A binder for this site on the Rieske iron-sulfur subunit of a bacterial cytochrome bc1 complex faces mixed chemistry. Hydrophobic side chains and exposed backbone lie among arginines and aspartates, so it must cover greasy patches while accommodating charges of both signs.

Target sequence: MDTFLDEIRVFIQRKGNGYRAMSAVCTHLGCTVNPDEKAGEGFRCPCHGSVFDEDGRVLEGPAPAPLPCYAVSLARDGRLVVDRDRTVTADRYLMLDTASTDAEGEPA

Starting nanobody sequence: QVQLQESGGGLVQAGGSLRLSCAASGSISSLDRMGWYRQAPGKQRELVAVILLGVTFYADSVKGRFTISRDNAKNTVYLQMDSLRPEDTAVYYCNALKYYVFAYEYWGQGTQVTVSS

Predicted complex (target, then binder):
């Protein structure tokens, strides 16, 4: 299973009709963090044991800072595009309007 | 492990209609973007139509003739193809993206659509 986002170490998170991109790079020493089922929807760094919540906030050190989030946009072919040069706050989601009439009126 | 199974292809006269289906199966709760690409002999694979959370995207060559829709409960995407033309002849491939932690992309085996004049 190949994923282009794995190569740039970015997580994509969906909440409702919104998408967010979050760095998978631990803020301690740059190891790749992984989803941690014990931390719910959070993440754990395998190198030194840092734990992050689902918003990237540090729950347990040694990581000194939250995982940054990146701007997300929608390409003309419906793919998500992540701009790793533009950080945004964790509450910034790309929101898709699924109630649009050009979406064939499919309510949910 | 996700598998995509296309159905509904075949031979049809110009001006006719076909409906393609693509059902997703395997150990997956949902897919985000689903849709269709096509490849005619000697040509590159091209986007036909995709749907992401109810937002639809169409190639210009099929707008107004093709309609994509999706049944989220069945993880199935449909392509209604009306007013078919010989240039629509191609192998049609189901495509899906899942955005869970990373992006994962899946392809079907393809279904032949042949439009005779």
């Amino acid at each position: 299973m190949d994923t282009f986002l794995d190569e740039i170490r970015v997580f994509i998170q969906r909440k409702g009709n919104g998408y967010r991109a979050m760095s998978a790079v631990c803020t301690h020493l740059g190891c790749t963090v992984n989803p941690d089922e014990k931390a719910g929807e959070g993440f754990r760094c395998p190198c030194h044991g840092s734990v992050f919540d689902e918003d990237g906030r540090v729950l347990e050190g040694p990581a000194p800072a939250p995982l940054p989030c990146y701007a997300v946009s929608l390409a003309r072919d419906g793919r998500l595009v992540v701009d790793r040069d533009r950080t945004v706050t964790a509450d910034r989601y790309l929101m898709l309007d699924t109630a649009s009439t050009d979406a064939e009126g499919e309510p949910a | 492990q996700v598998q995509l199974q296309e159905s509904g292809g075949g031979l049809v006269q110009a001006g006719g209609s076909l409906r393609l289906s693509c059902a997703a199966s395997g150990s997956i709760s949902s897919l985000d973007r689903m849709g269709w690409y096509r490849q005619a002999p000697g040509k590159q694979r091209e986007l036909v139509a995709v749907i992401l959370l109810g937002v639809t995207f169409y190639a210009d060559s099929v707008k107004g003739r093709f309609t994509i829709s999706r049944d989220n409960a069945k993880n199935t995407v449909y392509l209604q193809m009306d007013s078919l033309r010989p240039e629509d002849t191609a192998v049609y491939y189901c495509n899906a993206l899942k955005y869970y932690v990373f992006a994962y992309e899946y392809w079907g085996q393809g279904t032949q659509v042949t439009v005779s004049s």

All structures and outcomes here are computed, and experiments might show different effects on binding. Residues are numbered sequentially along each chain, without an antibody numbering scheme. Every change is in the nanobody, and each variant is compared with the working design, the best so far.

## Positions 54 and 57

What does G54D+F57G do to CDR2? Gly54 only brushes target Thr98, while Phe57 lies against target Leu74, Arg76, Asp77 and Gly78.

Result: The variant is predicted to bind worse and is dropped. The pose shifts, Asp54 finds no steady partner, and Gly57 merely grazes target Asp102 and Ala103. Losing the ring's packing may be the cost, but the two changes cannot be separated.

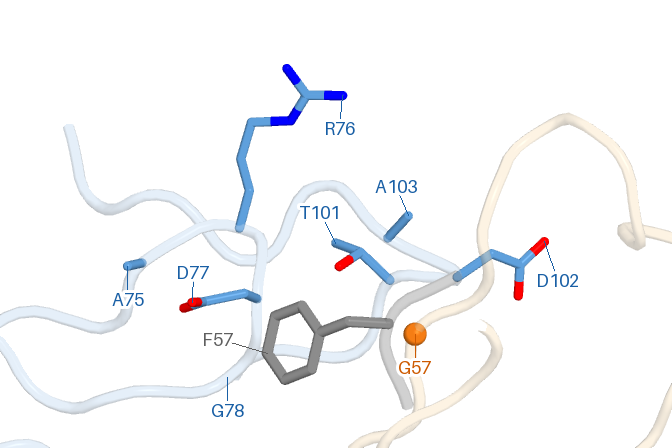
F57G near target Arg76, Asp77 and Gly78, with the old side chain gray, the new one orange and the target blue. Here and below, any dashes link polar atoms that lie close in one sampled model; the discussion ignores those that don't recur across predictions.

## Position 95

Does N95L matter, given that Asn95 in CDR3 has no steady target contact?

Result: Predicted binding is worse, so Asn95 stays. Leucine makes no steady contact either, but the nanobody's Arg33 and Leu97 lose their packing on target Arg79, and its Phe102 leaves target Phe11. Asn95 may help shape the loop.

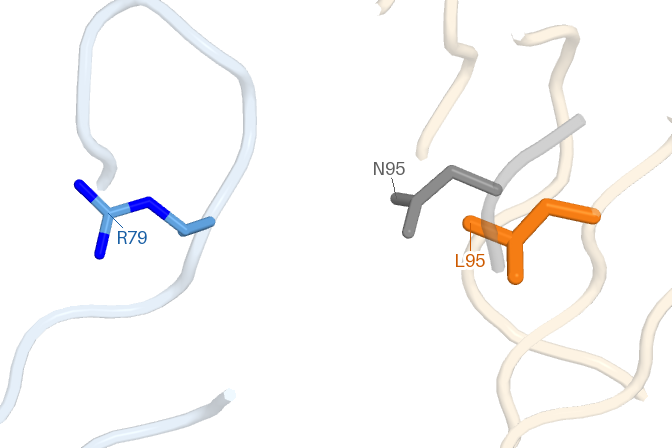
N95L with target Arg79.

## Positions 103 and 106

How does A103I+Y106R fare in CDR3? Ala103 lightly touches target Asp2, Thr3 and Leu5, and Tyr106 has no steady contact.

Result: It is predicted to bind about the same and is not kept. Ile103 only skims target Thr3 and Phe4, and Arg106 finds no partner. A few contacts elsewhere lapse, including the backbone hydrogen bond from Val101 to target Ile12.

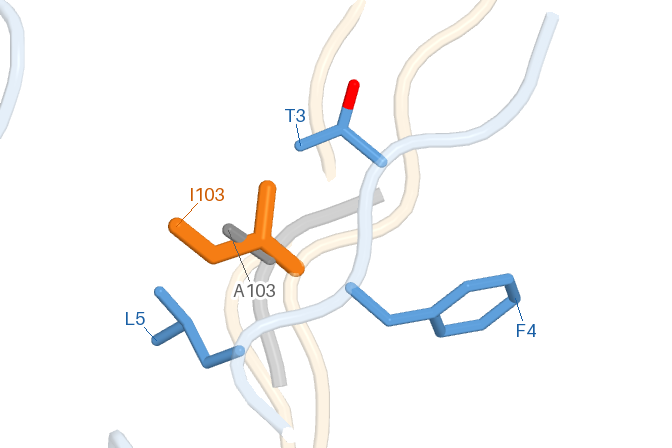
A103I beside target Thr3, Phe4 and Leu5.

## Positions 57 and 103

What about F57R+A103E? It puts charges in place of Phe57, which covers the target's loop around Arg76, and Ala103, which skims the target's N-terminus.

Result: This pair is predicted to bind better and becomes the working design. Glu103 packs against target Leu5 and forms a salt bridge with target Arg79, while Arg57 packs only on target Arg76. The new charge pairing is a plausible source of the gain, though this variant alone cannot assign credit.

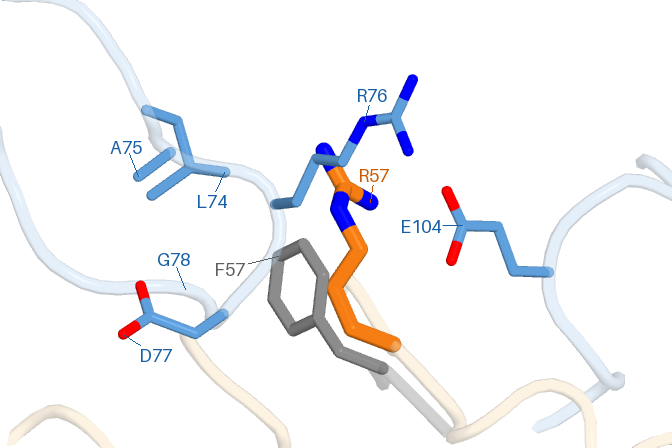
F57R beside target Leu74, Arg76, Asp77 and Gly78.

## Position 103

What happens with E103N? Glu103 touches target Leu5 and pairs with target Arg79.

Result: The variant is predicted to bind far worse, and Glu103 stays. The pose moves, and the shorter, neutral asparagine loses both contacts, just grazing target Ile12. Glutamate's charge and reach probably anchor CDR3 to the arginine.

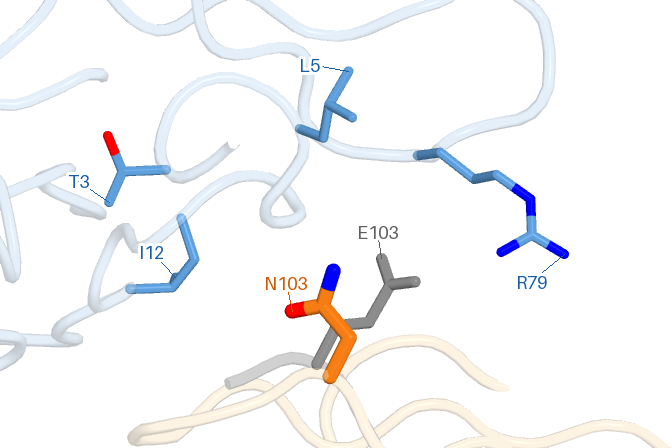
E103N with target Leu5, Ile12 and Arg79.

## Position 52

How does L52S affect CDR2, where Leu52 rests on target Tyr19 and Leu96?

Result: Binding is predicted to be far worse, so leucine remains. In a shifted pose, Ser52 touches target Gly78 and hydrogen-bonds to its backbone, while the nanobody's Leu53 and Arg57 lose contacts with target Asn17 and Arg76, respectively. A small polar group seems a poor substitute for hydrophobic cover here.

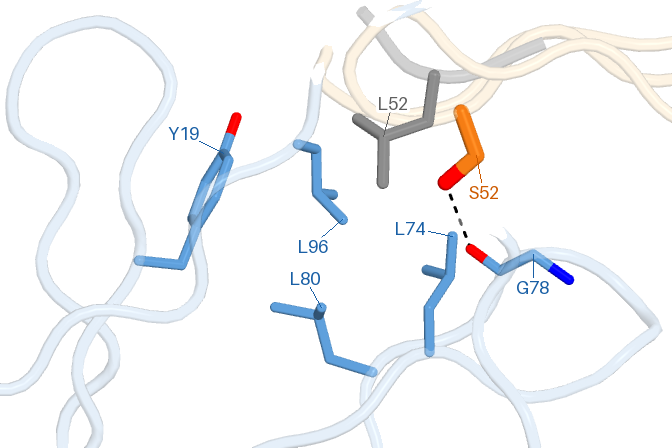
L52S among target Tyr19, Gly78 and Leu96.

## Position 57

What follows from R57V, when Arg57 lies against target Arg76?

Result: The valine variant is predicted to bind better and is carried forward. Val57 only brushes target Arg76, Asp77 and Gly78, the pose shifts, and the nanobody's Phe102 reaches target Ile8. Since valine itself packs so little, the gain may come from removing a long, positive side chain beside another arginine.

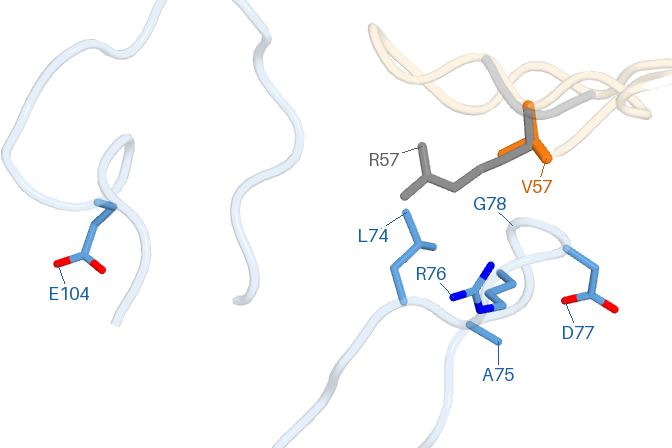
R57V beside target Arg76, Asp77 and Gly78.

## Position 97

Does branching matter in L97I? Leu97 in CDR3 packs against target Arg79.

Result: Predicted binding is about level, and Leu97 is retained. Isoleucine keeps the contact, suggesting that either shape can lie along the arginine. The nanobody's Arg33 and Leu52 gain contacts with target Arg79 and Leu80, respectively, without evident benefit.

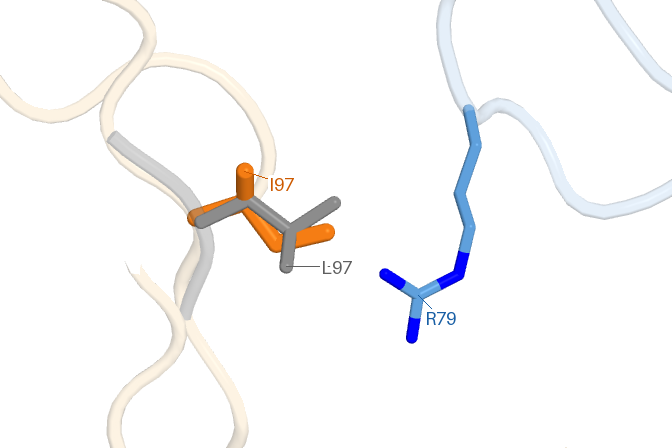
L97I beside target Arg79.

## Position 50

What does a hydroxyl do in V50T? Val50 in CDR2 sits in light contact with target Asp77 and Gly78.

Result: The variant is predicted to bind far worse and is set aside. Thr50 hydrogen-bonds to the backbone of target Asp77, and the nanobody's Arg33 and Gly54 also gain hydrogen bonds to the target. These contacts do not explain the loss, although shedding water from a hydroxyl may be costly here.

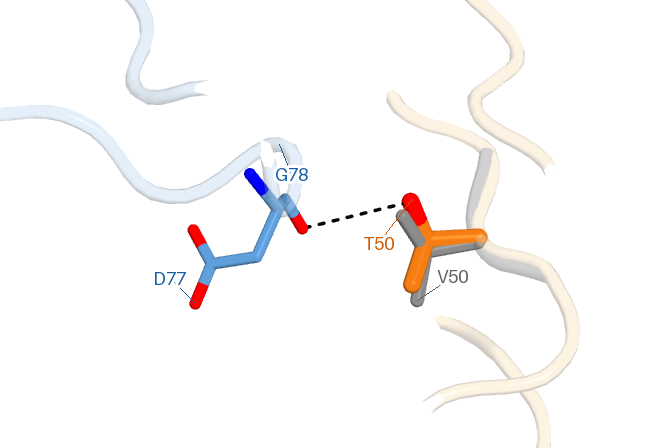
V50T near target Asp77 and Gly78, with the old binder laid onto the new pose.

## Position 52 again

How does L52R compare with Leu52, which packs on target Tyr19 and Leu96?

Result: Arginine is predicted to bind far worse and is rejected. No reliable pose emerges, so its contacts are unknown. Like serine, it may fail to supply the nonpolar surface this patch seems to need.

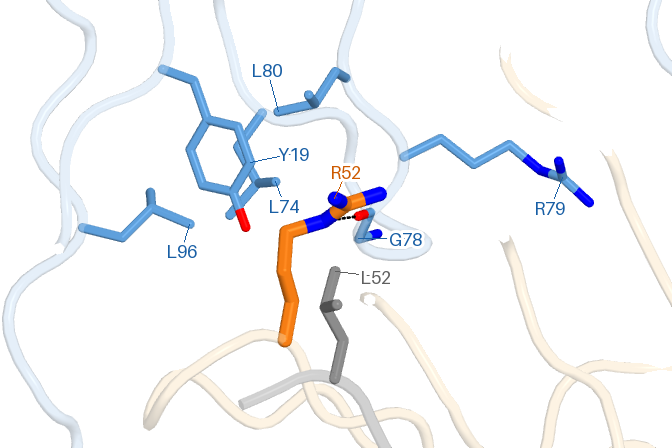
L52R with target Tyr19, Leu74, Leu80 and Leu96.

## Position 101

What does V101Y do in CDR3? In the working design, Val101 packs on target Phe11 and shares a backbone hydrogen bond with it.

Result: Tyrosine is predicted to bind better and joins the working design. As the pose shifts, Tyr101 packs against target Phe11, Pro35 and Phe43 and takes over from the nanobody's Tyr100 in bonding to the backbone of target Ile12. Neighboring Phe102 trades target Ile8 for Leu5, Asp6 and Phe11. The ring probably covers more of this aromatic patch than valine can.

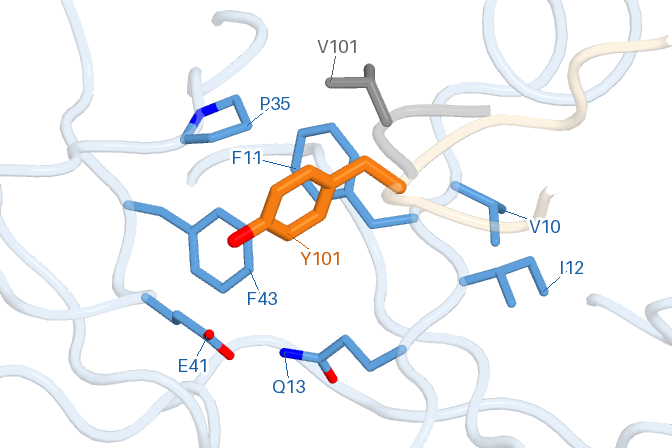
V101Y among target Phe11, Ile12, Pro35 and Phe43.

## Position 58

How does CDR2 respond to Y58P? Tyr58 makes no lasting target contact.

Result: Predicted binding is essentially unchanged, and Tyr58 stays. Proline makes no lasting contact either, so this position appears to lie outside the interface.

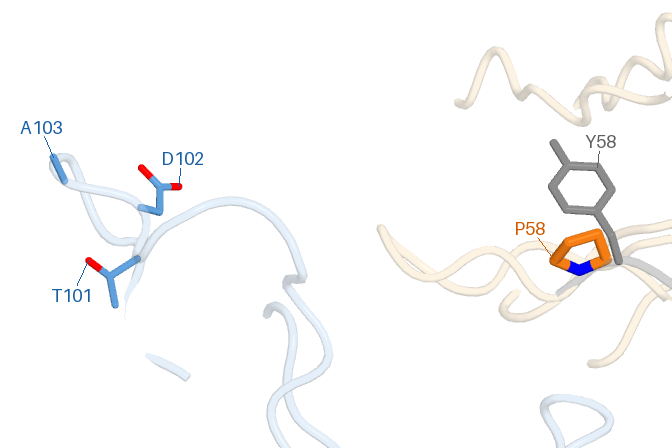
Y58P with target Thr101, Asp102 and Ala103.

## Positions 55 and 59

What comes of V55F+A59Q in CDR2? Val55 rests on target Leu74, while Ala59 has no steady partner.

Result: The pair is predicted to bind about as well as the working design and is not adopted. The pose shifts, Phe55 touches target Gly78 as well as Leu74, and Gln59 remains unengaged. Valine may already provide the useful packing.

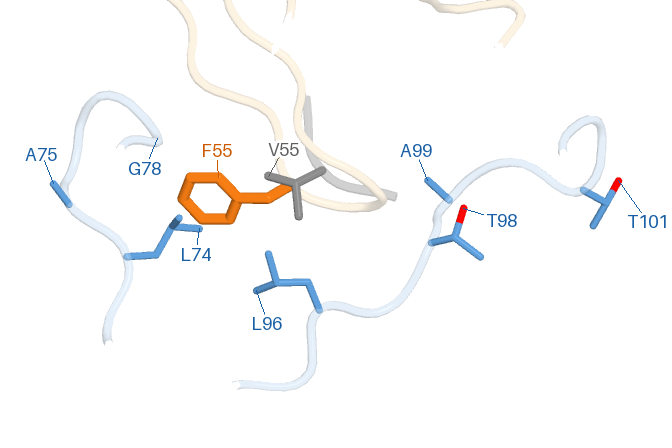
V55F near target Leu74 and Gly78.

## Positions 52 and 103

What is the effect of L52Y+E103K? Leu52 covers target Tyr19 and Leu96. Glu103 pairs with target Arg79 and now also packs on target Asp2, sharing a backbone hydrogen bond despite their like charges.

Result: The combination is predicted to bind far worse and is discarded. It yields no trustworthy pose. Tyrosine may crowd the leucine's patch, and lysine could repel target Arg79, but either change or both might be responsible.

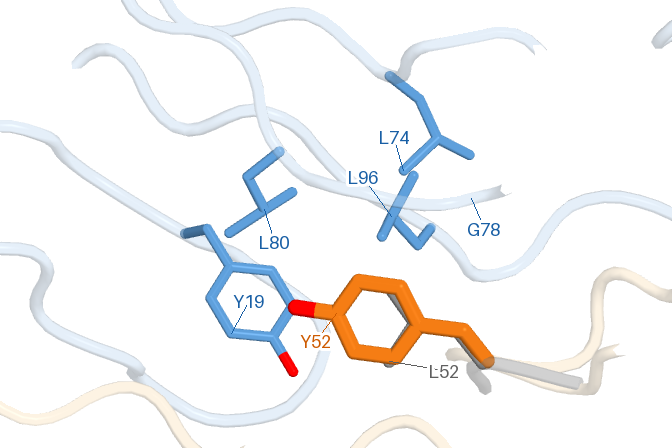
L52Y near target Tyr19 and Leu96, with the variant laid onto the earlier design's pose.

## Position 54

What does G54Y bring to CDR2, where Gly54 skims target Leu96, Thr98 and Ser100?

Result: Binding is predicted to stay much the same, so glycine is kept. Tyr54 packs on target Asp97, Thr98 and Ala99, while the nanobody's Phe102 loses target Leu5. The gain and loss may cancel, or this stretch of the target may offer little.

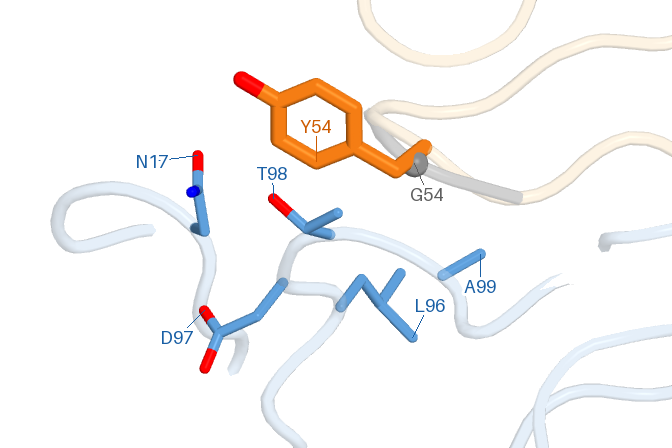
G54Y beside target Asp97, Thr98 and Ala99.

## Positions 57 and 103 again

How does V57H+E103Q fare? Val57 grazes target Arg76, Gly78 and Ala103, while Glu103 lies against target Asp2 and forms its salt bridge with target Arg79.

Result: The variant is predicted to bind worse and is not kept. His57 packs on target Arg76 and Asp77 and hydrogen-bonds to the Arg76 backbone. Gln103 hydrogen-bonds to target Asp2 and touches target Leu5, but the salt bridge is gone. That loss would fit the asparagine result, though histidine's share is unknown.

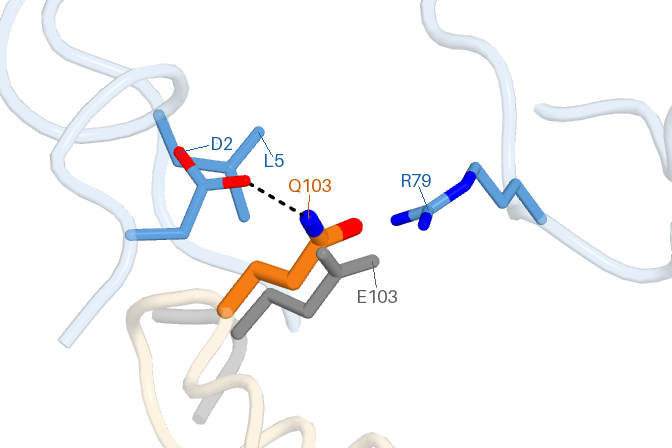
E103Q with target Asp2, Leu5 and Arg79.

## What the target wants

The best design carries F57V+V101Y+A103E. It is predicted to bind far better than the starting nanobody, with a confidently modelled interface.

Final sequence: QVQLQESGGGLVQAGGSLRLSCAASGSISSLDRMGWYRQAPGKQRELVAVILLGVTVYADSVKGRFTISRDNAKNTVYLQMDSLRPEDTAVYYCNALKYYYFEYEYWGQGTQVTVSS

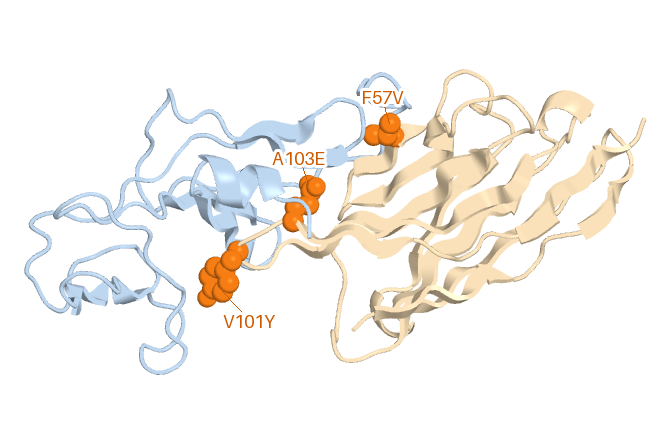
The final complex, with the target pale blue, the nanobody pale orange and the side chains that differ from the start as orange spheres.

The predictions favor a nanobody with glutamate at 103 to pair with target Arg79, an aromatic tyrosine at 101 to cover target Phe11, Pro35 and Phe43, and leucine at 52 against target Tyr19 and Leu96. At 57 they prefer a compact, neutral valine to arginine, and at 97 they accept leucine or isoleucine.

Other modelled contacts support the interface, though their importance is untested. The nanobody's Asp32 and Glu105 form salt bridges with target Arg14 and Arg79, respectively. Its Leu53 and Tyr99 pack around target Tyr19, and its Phe102 lies against the target's N-terminal residues and Phe11.

The predictions argue against polar or charged replacements for Leu52, giving up the negative charge at 103, threonine at 50 and leucine at 95. Larger rings at 54 and 55 add contacts with no clear predicted benefit, and extra hydrogen bonds alone are a poor guide at this site.